# Side-chain recognition between a minibinder and a helix-turn-helix regulator

The target was a helix-turn-helix transcriptional regulator from Pseudomonadota, possibly a single domain of the full protein.

Target sequence: MTTTHFDQLQIAERWGLSPKTLERWRVIGTGPKYIRLPGKVIYRLCDIEAYENECLVSSTAEFRKHTKPSDQPVTTGQS

Starting minibinder, 81 residues: SPSPADRAELRRLYRALAEFEREMIANAGQITIRMAVKLFAIAQIFEFMRQGGGPREAIEMMREVLSEEQFRDVMDRFRRQ

The two are predicted to dock like this:
Amino acid sequence: MTTTHFDQLQIAERWGLSPKTLERWRVIGTGPKYIRLPGKVIYRLCDIEAYENECLVSSTAEFRKHTKPSDQPVTTGQS
Amino acid sequence: SPSPADRAELRRLYRALAEFEREMIANAGQITIRMAVKLFAIAQIFEFMRQGGGPREAIEMMREVLSEEQFRDVMDRFRRQ
Repeated sequence: MTTTHFDQLQIAERWGLSPKTLERWRVIGTGPKYIRLPGKVIYRLCDIEAYENECLVSSTAEFRKHTKPSDQPVTTGQS
Repeated sequence: SPSPADRAELRRLYRALAEFEREMIANAGQITIRMAVKLFAIAQIFEFMRQGGGPREAIEMMREVLSEEQFRDVMDRFRRQ
């Protein structure tokens, strides 16, 4: 059977990030959804994959703007 | 509030990280899922610096997000400015 749950170290290795980055994300309220158990945190594969897809889609959402960018930059950067 | 020296240090860090990120993307050929997650993590460091966060914490965040080799590359760029 395929593994469907991971601990923090496994996700850190998956993404090549320090486990401290995952801890920071949980404090800030960003990153993949997680399950808090007594003394540990567990990640479901489906929630990890959803977060990965969200990261990929971010650049696609930028492309969906209707109007072409003007020749001059705007206040909040390129649009 | 950050001192003038801290603000100057933050600008140099920002530039170094941005140069590193641009080259990483250019050298990749295509963006994998693993790379996309790392770019998202780097974006959080940029936001921290834009909001006036301390340069020491920004460096620590870089150490947490980047591989040892990548971190050394960014710090080399920072020192050369």

The site on the target was largely helical. It included Trp15, a loop from Gly16 to Ser18, a helix bearing Arg24 and Trp25, and a later stretch from Tyr51 to Thr67. All structures and binding outcomes described here were computed, not measured.

## A36F

The starting design served as the first running best. Its Ala36, in helix 2, rested against target Cys55 and Leu56. The A36F variant was predicted to bind far less strongly, and no reliable binding pose emerged. A phenyl ring probably could not fit where a methyl group had sat.

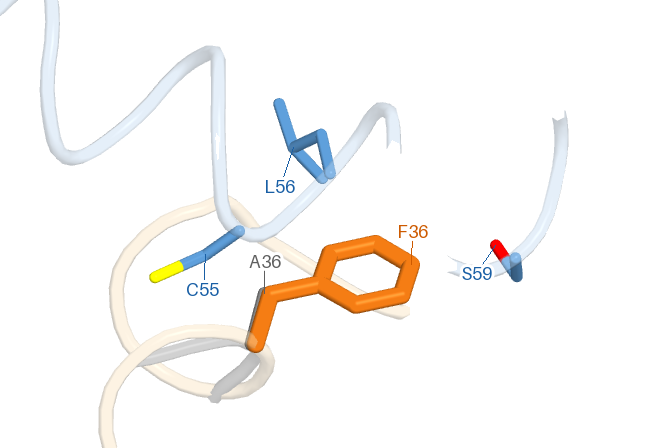
A36F laid onto the earlier pose, with the old side chain gray, the new one orange, and target Cys55, Leu56 and Ser59 blue. In every panel, a dashed line is a polar contact in that particular model; the description keeps to bonds found in a majority of the models.

## V37Y

Binder Val37 lay against target Trp15 and Cys55. With V37Y installed, the design was expected to be a far inferior binder. It could not be placed with confidence, suggesting that this hydrophobic recess had no room for tyrosine.

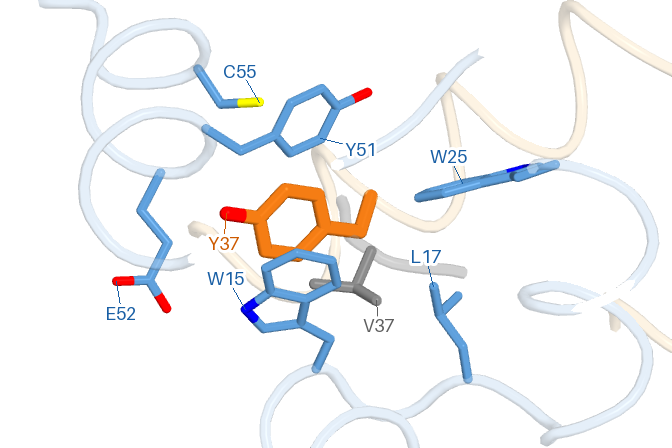
V37Y among target Trp15, Trp25, Tyr51 and Cys55.

## M61F+E64S

In binder helix 3, Met61 touched target Arg24. Binder Glu64 formed a salt bridge with that arginine, contacted target Lys20, and made backbone hydrogen bonds to target Ser18 and Thr21. According to the model, M61F+E64S decreased binding and left the pose uncertain. Either the lost charge or the rigid ring could have been responsible.

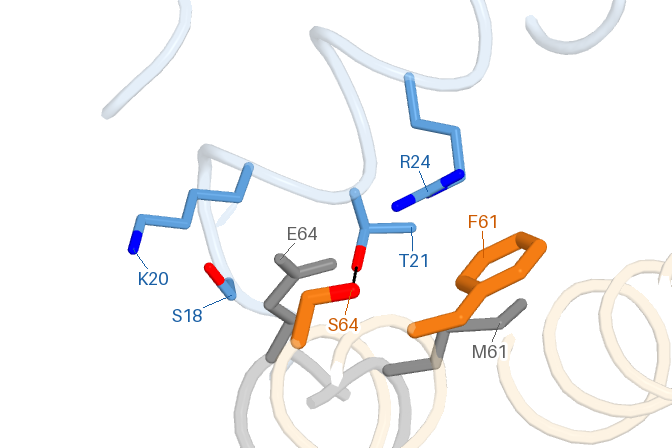
M61F+E64S with target Ser18, Lys20, Thr21 and Arg24.

## A36I+F40M

Binder Ala36 and Phe40 both met target Cys55, and the alanine also met Leu56. Predicted binding for A36I+F40M was much weaker than for the running best, with no dependable pose. Crowding at position 36 would agree with A36F, although the methionine's share was not isolated.

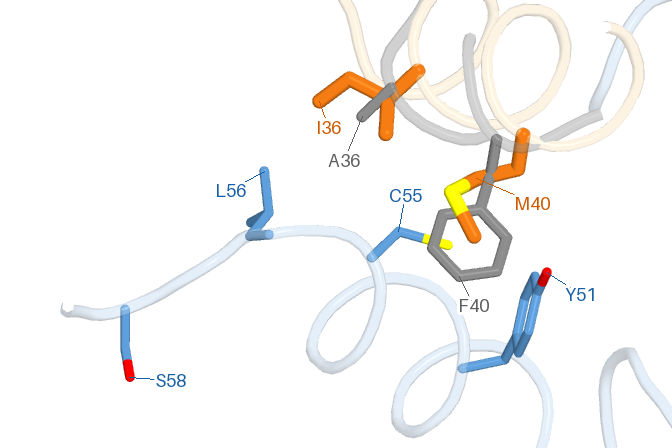
A36I+F40M with target Tyr51, Cys55, Leu56 and Ser58.

## R34A

Binder Arg34, in helix 2, hydrogen-bonded to the backbone of target Arg14 and leaned on Trp15. R34A was expected to make a much poorer binder. No convincing complex formed, plausibly because alanine could supply neither interaction.

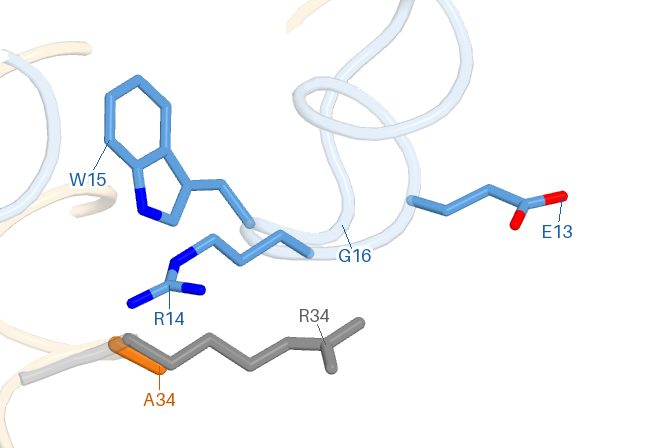
R34A laid onto the earlier pose, beside target Glu13 to Gly16.

## R34E

The same arginine, partner to target Arg14 and Trp15, next became glutamate. In the model, this change decreased binding, and the pose was unresolved. Glutamate retained some length, but its carboxylate was presumably a poor match for backbone carbonyls.

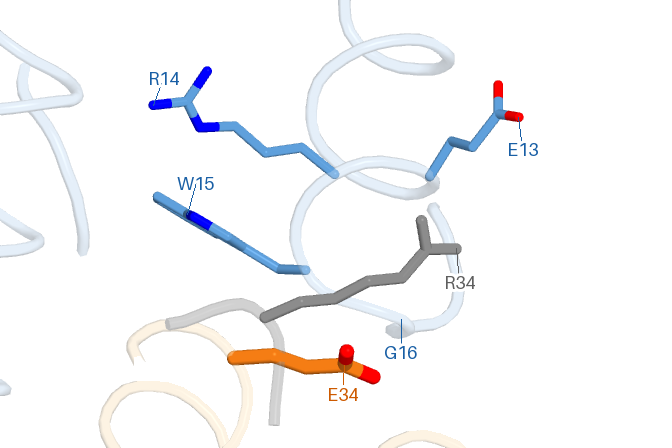
R34E beside target Glu13, Arg14, Trp15 and Gly16.

## I33Y

Binder Ile33, at the start of helix 2, contacted target Glu52. The I33Y variant was predicted to bind less strongly than the running best. Its placement was uncertain, but the ring may have been too bulky for this close approach.

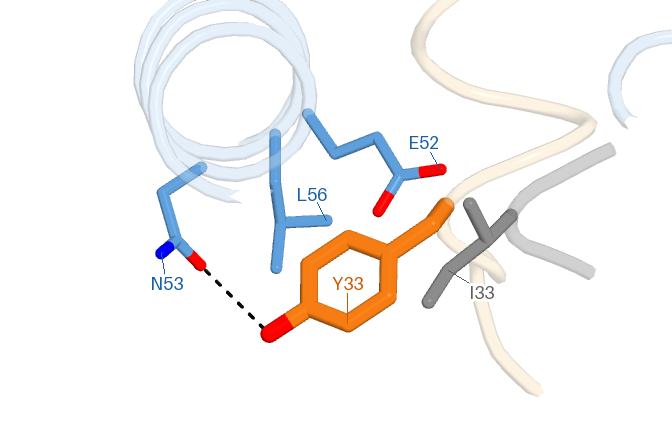
I33Y near target Glu52, Asn53 and Leu56.

## R34Q

Glutamine replaced binder Arg34 opposite target Arg14 and Trp15. With R34Q installed, the design was expected to be an inferior binder, and it lacked a trustworthy pose. Both glutamine and glutamate cost less than alanine, suggesting that length helped but could not substitute for the guanidinium group.

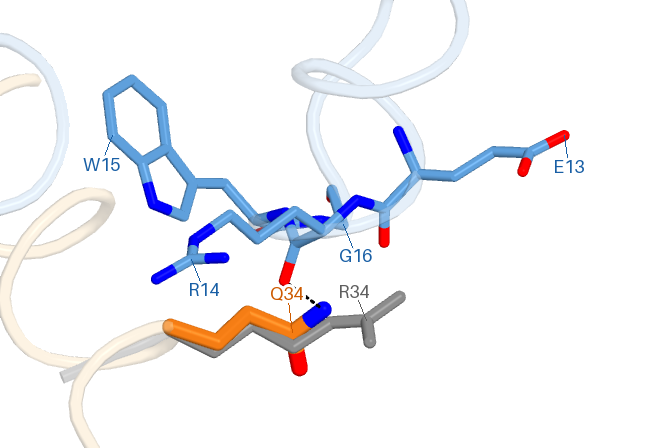
R34Q beside target Glu13, Arg14, Trp15 and Gly16.

## E64D

Binder Glu64, which engaged target Ser18, Lys20, Thr21 and Arg24, was shortened by one methylene. According to the model, E64D increased binding, and the variant became the running best.

Asp64 kept the backbone hydrogen bonds and the contacts with Ser18 and Lys20. The salt bridge to Arg24 was absent from this structure, as was an earlier contact between binder Val65 and target Leu17. The contacts therefore did not explain the gain, though a shorter side chain may have lost less freedom on binding.

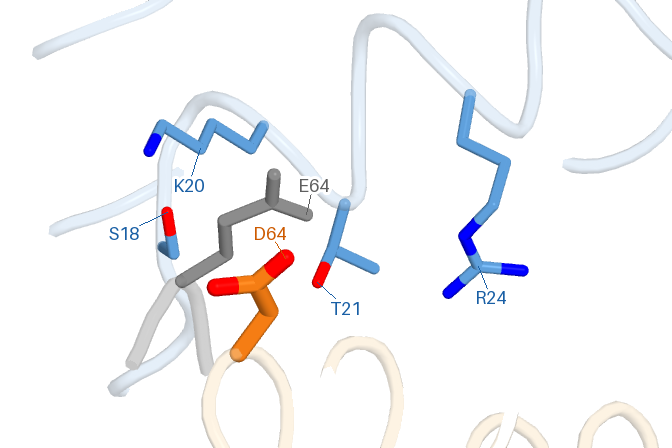
E64D with target Ser18, Lys20, Thr21 and Arg24.

## I33L+L39Y

In the E64D design, binder Ile33 met target Glu52, while Leu39, further along helix 2, grazed target Ser59. The I33L+L39Y variant was computed to bind less strongly than the running best.

Leu33 reached both Glu52 and Leu56 of the target, Tyr39 brushed target His66, and Asp64 paired with target Arg24. The pose also shifted, so the added contacts may have come with a poorer overall fit. Neither change could be blamed alone.

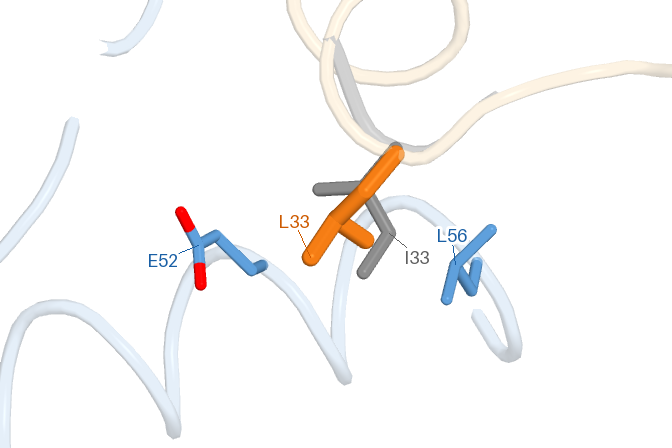
I33L near target Glu52 and Leu56, with the old binder laid onto the new pose.

## I31V

Binder Ile31, in the loop before helix 2, lay against target Phe63. With I31V installed, the design was expected to be a roughly equivalent binder, and the change was not kept. Val31 touched target Leu56 and Phe63, and the Asp64 salt bridge appeared again. Either branched hydrophobic residue seemed adequate here.

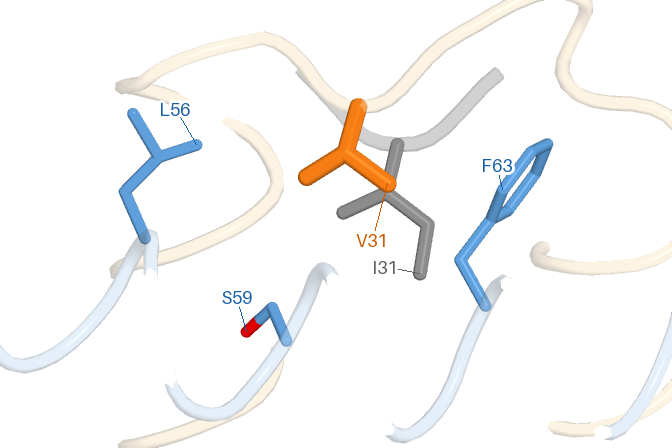
I31V with target Leu56, Ser59 and Phe63.

## I33P+F40N

Binder Ile33 contacted target Glu52, and Phe40 covered target Cys55 and Ser58. In the model, I33P+F40N increased binding, and both changes joined E64D in the running best.

Pro33 retained the Glu52 contact, while Asn40 stayed against Cys55 and hydrogen-bonded to target Tyr51. Binder Val37 now also reached target Trp25, Tyr51 and Glu52. Proline suits the first turn of a helix, and the smaller asparagine may have let helix 2 settle closer, but their contributions were not separated.

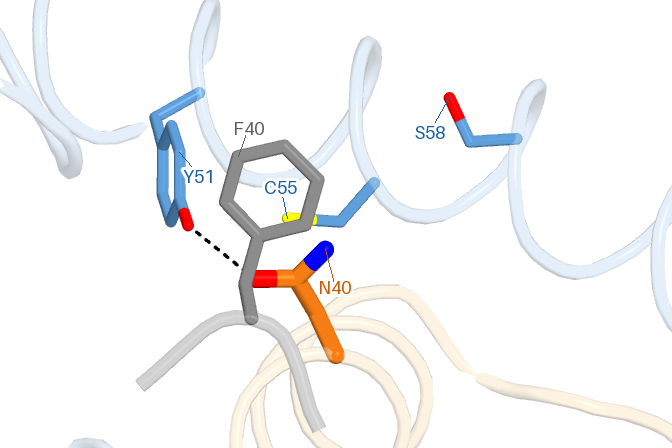
F40N with target Tyr51, Cys55 and Ser58.

## R50F

Binder Arg50, in helix 2, had no persistent partner on the target. The R50F variant was predicted to bind about as strongly as the running best and was not retained. Phenylalanine found no steady partner either, consistent with a position outside the interface.

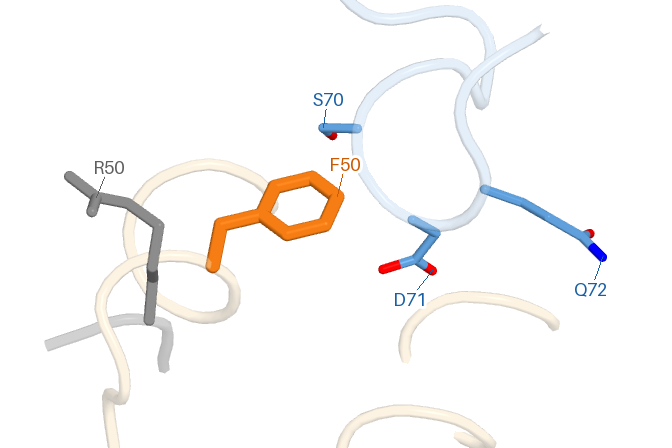
R50F with target Ser70, Asp71 and Gln72.

## R11L+R15N

Binder Arg11 and Arg15, in helix 1, made no lasting contact with the target. R11L+R15N was expected to give a comparable binder, and the running best stood. Although the pose moved, neither new residue engaged the target steadily, which probably explained the tolerance.

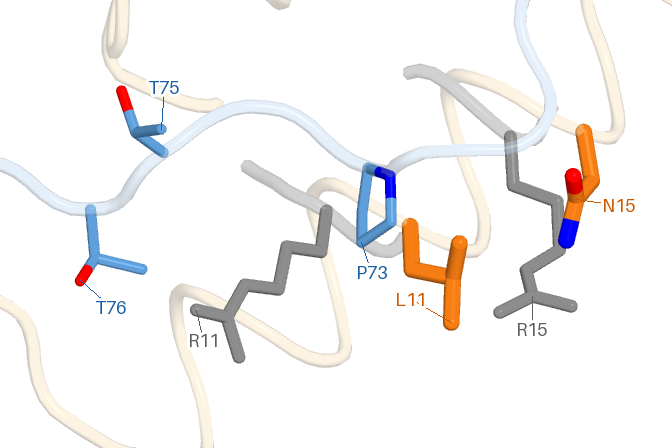
R11L+R15N with target Pro73, Thr75 and Thr76.

## T32V+P33H

Binder Thr32, in the loop, skimmed target Leu56, and Pro33 met target Glu52. According to the model, T32V+P33H sharply decreased binding and left no reliable pose. Valine may have removed a helix-capping hydroxyl, or histidine may have crowded the site, as proposed for tyrosine. Neither change was kept.

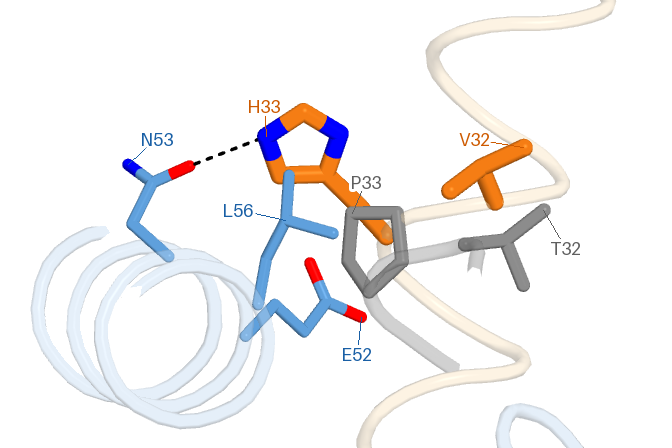
T32V+P33H near target Glu52, Asn53 and Leu56.

## E21R

Binder Glu21, in helix 1, made only glancing contact with target His66. The E21R variant was predicted to bind far more strongly than the running best, which it replaced.

Arg21 likewise only brushed His66, and the pose shifted, so direct contacts did not account for the result. Reversing the charge may have improved the electrostatic match with nearby target Glu62.

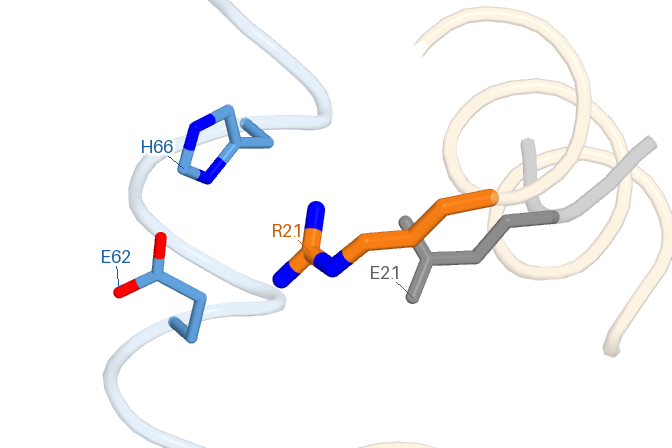
E21R with target Glu62 and His66.

## E21R+I33P+F40N+E64D

The overall best design carried these four changes and was predicted to bind far more strongly than the starting design, with a confidently modelled interface.

Final sequence: SPSPADRAELRRLYRALAEFRREMIANAGQITPRMAVKLNAIAQIFEFMRQGGGPREAIEMMRDVLSEEQFRDVMDRFRRQ

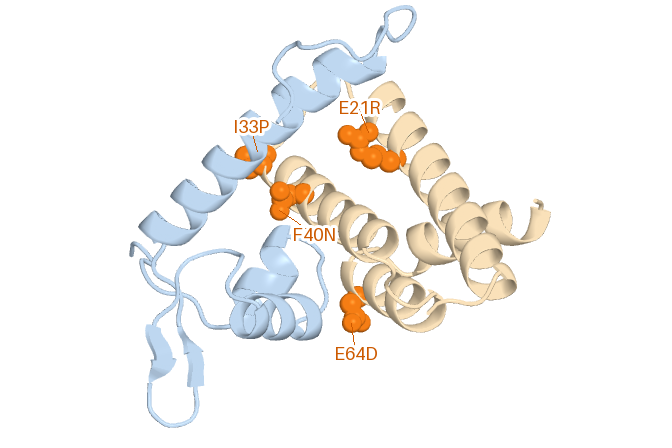
The final complex, with the target pale blue, the binder pale orange, and the side chains changed from the start as orange spheres.

## What the target wants from a binder

The predictions favored an interface centered on binder helix 2. It relied on a small Ala36 against target Cys55 and Leu56, and a compact, hydrophobic Val37 among target Trp15, Tyr51, Glu52 and Cys55. Binder Arg34, which lay on Trp15 and hydrogen-bonded to the backbone of target Glu13 and Arg14, outperformed every replacement tried. Pro33 and the hydrogen-bonding Asn40 were favored as a pair. Binder Ala41 and Gln44 engaged target Trp25 but were never varied.

On the flanks, the models preferred a short acid at binder position 64, which in the final complex held both its backbone hydrogen bonds and the salt bridge to target Arg24. They also preferred arginine to glutamate at 21, and accepted isoleucine or valine at 31. Changes at 11, 15 and 50 mattered little. The predictions argued against replacing Arg34, adding bulk at 36 or 37, or placing an aromatic ring at 33.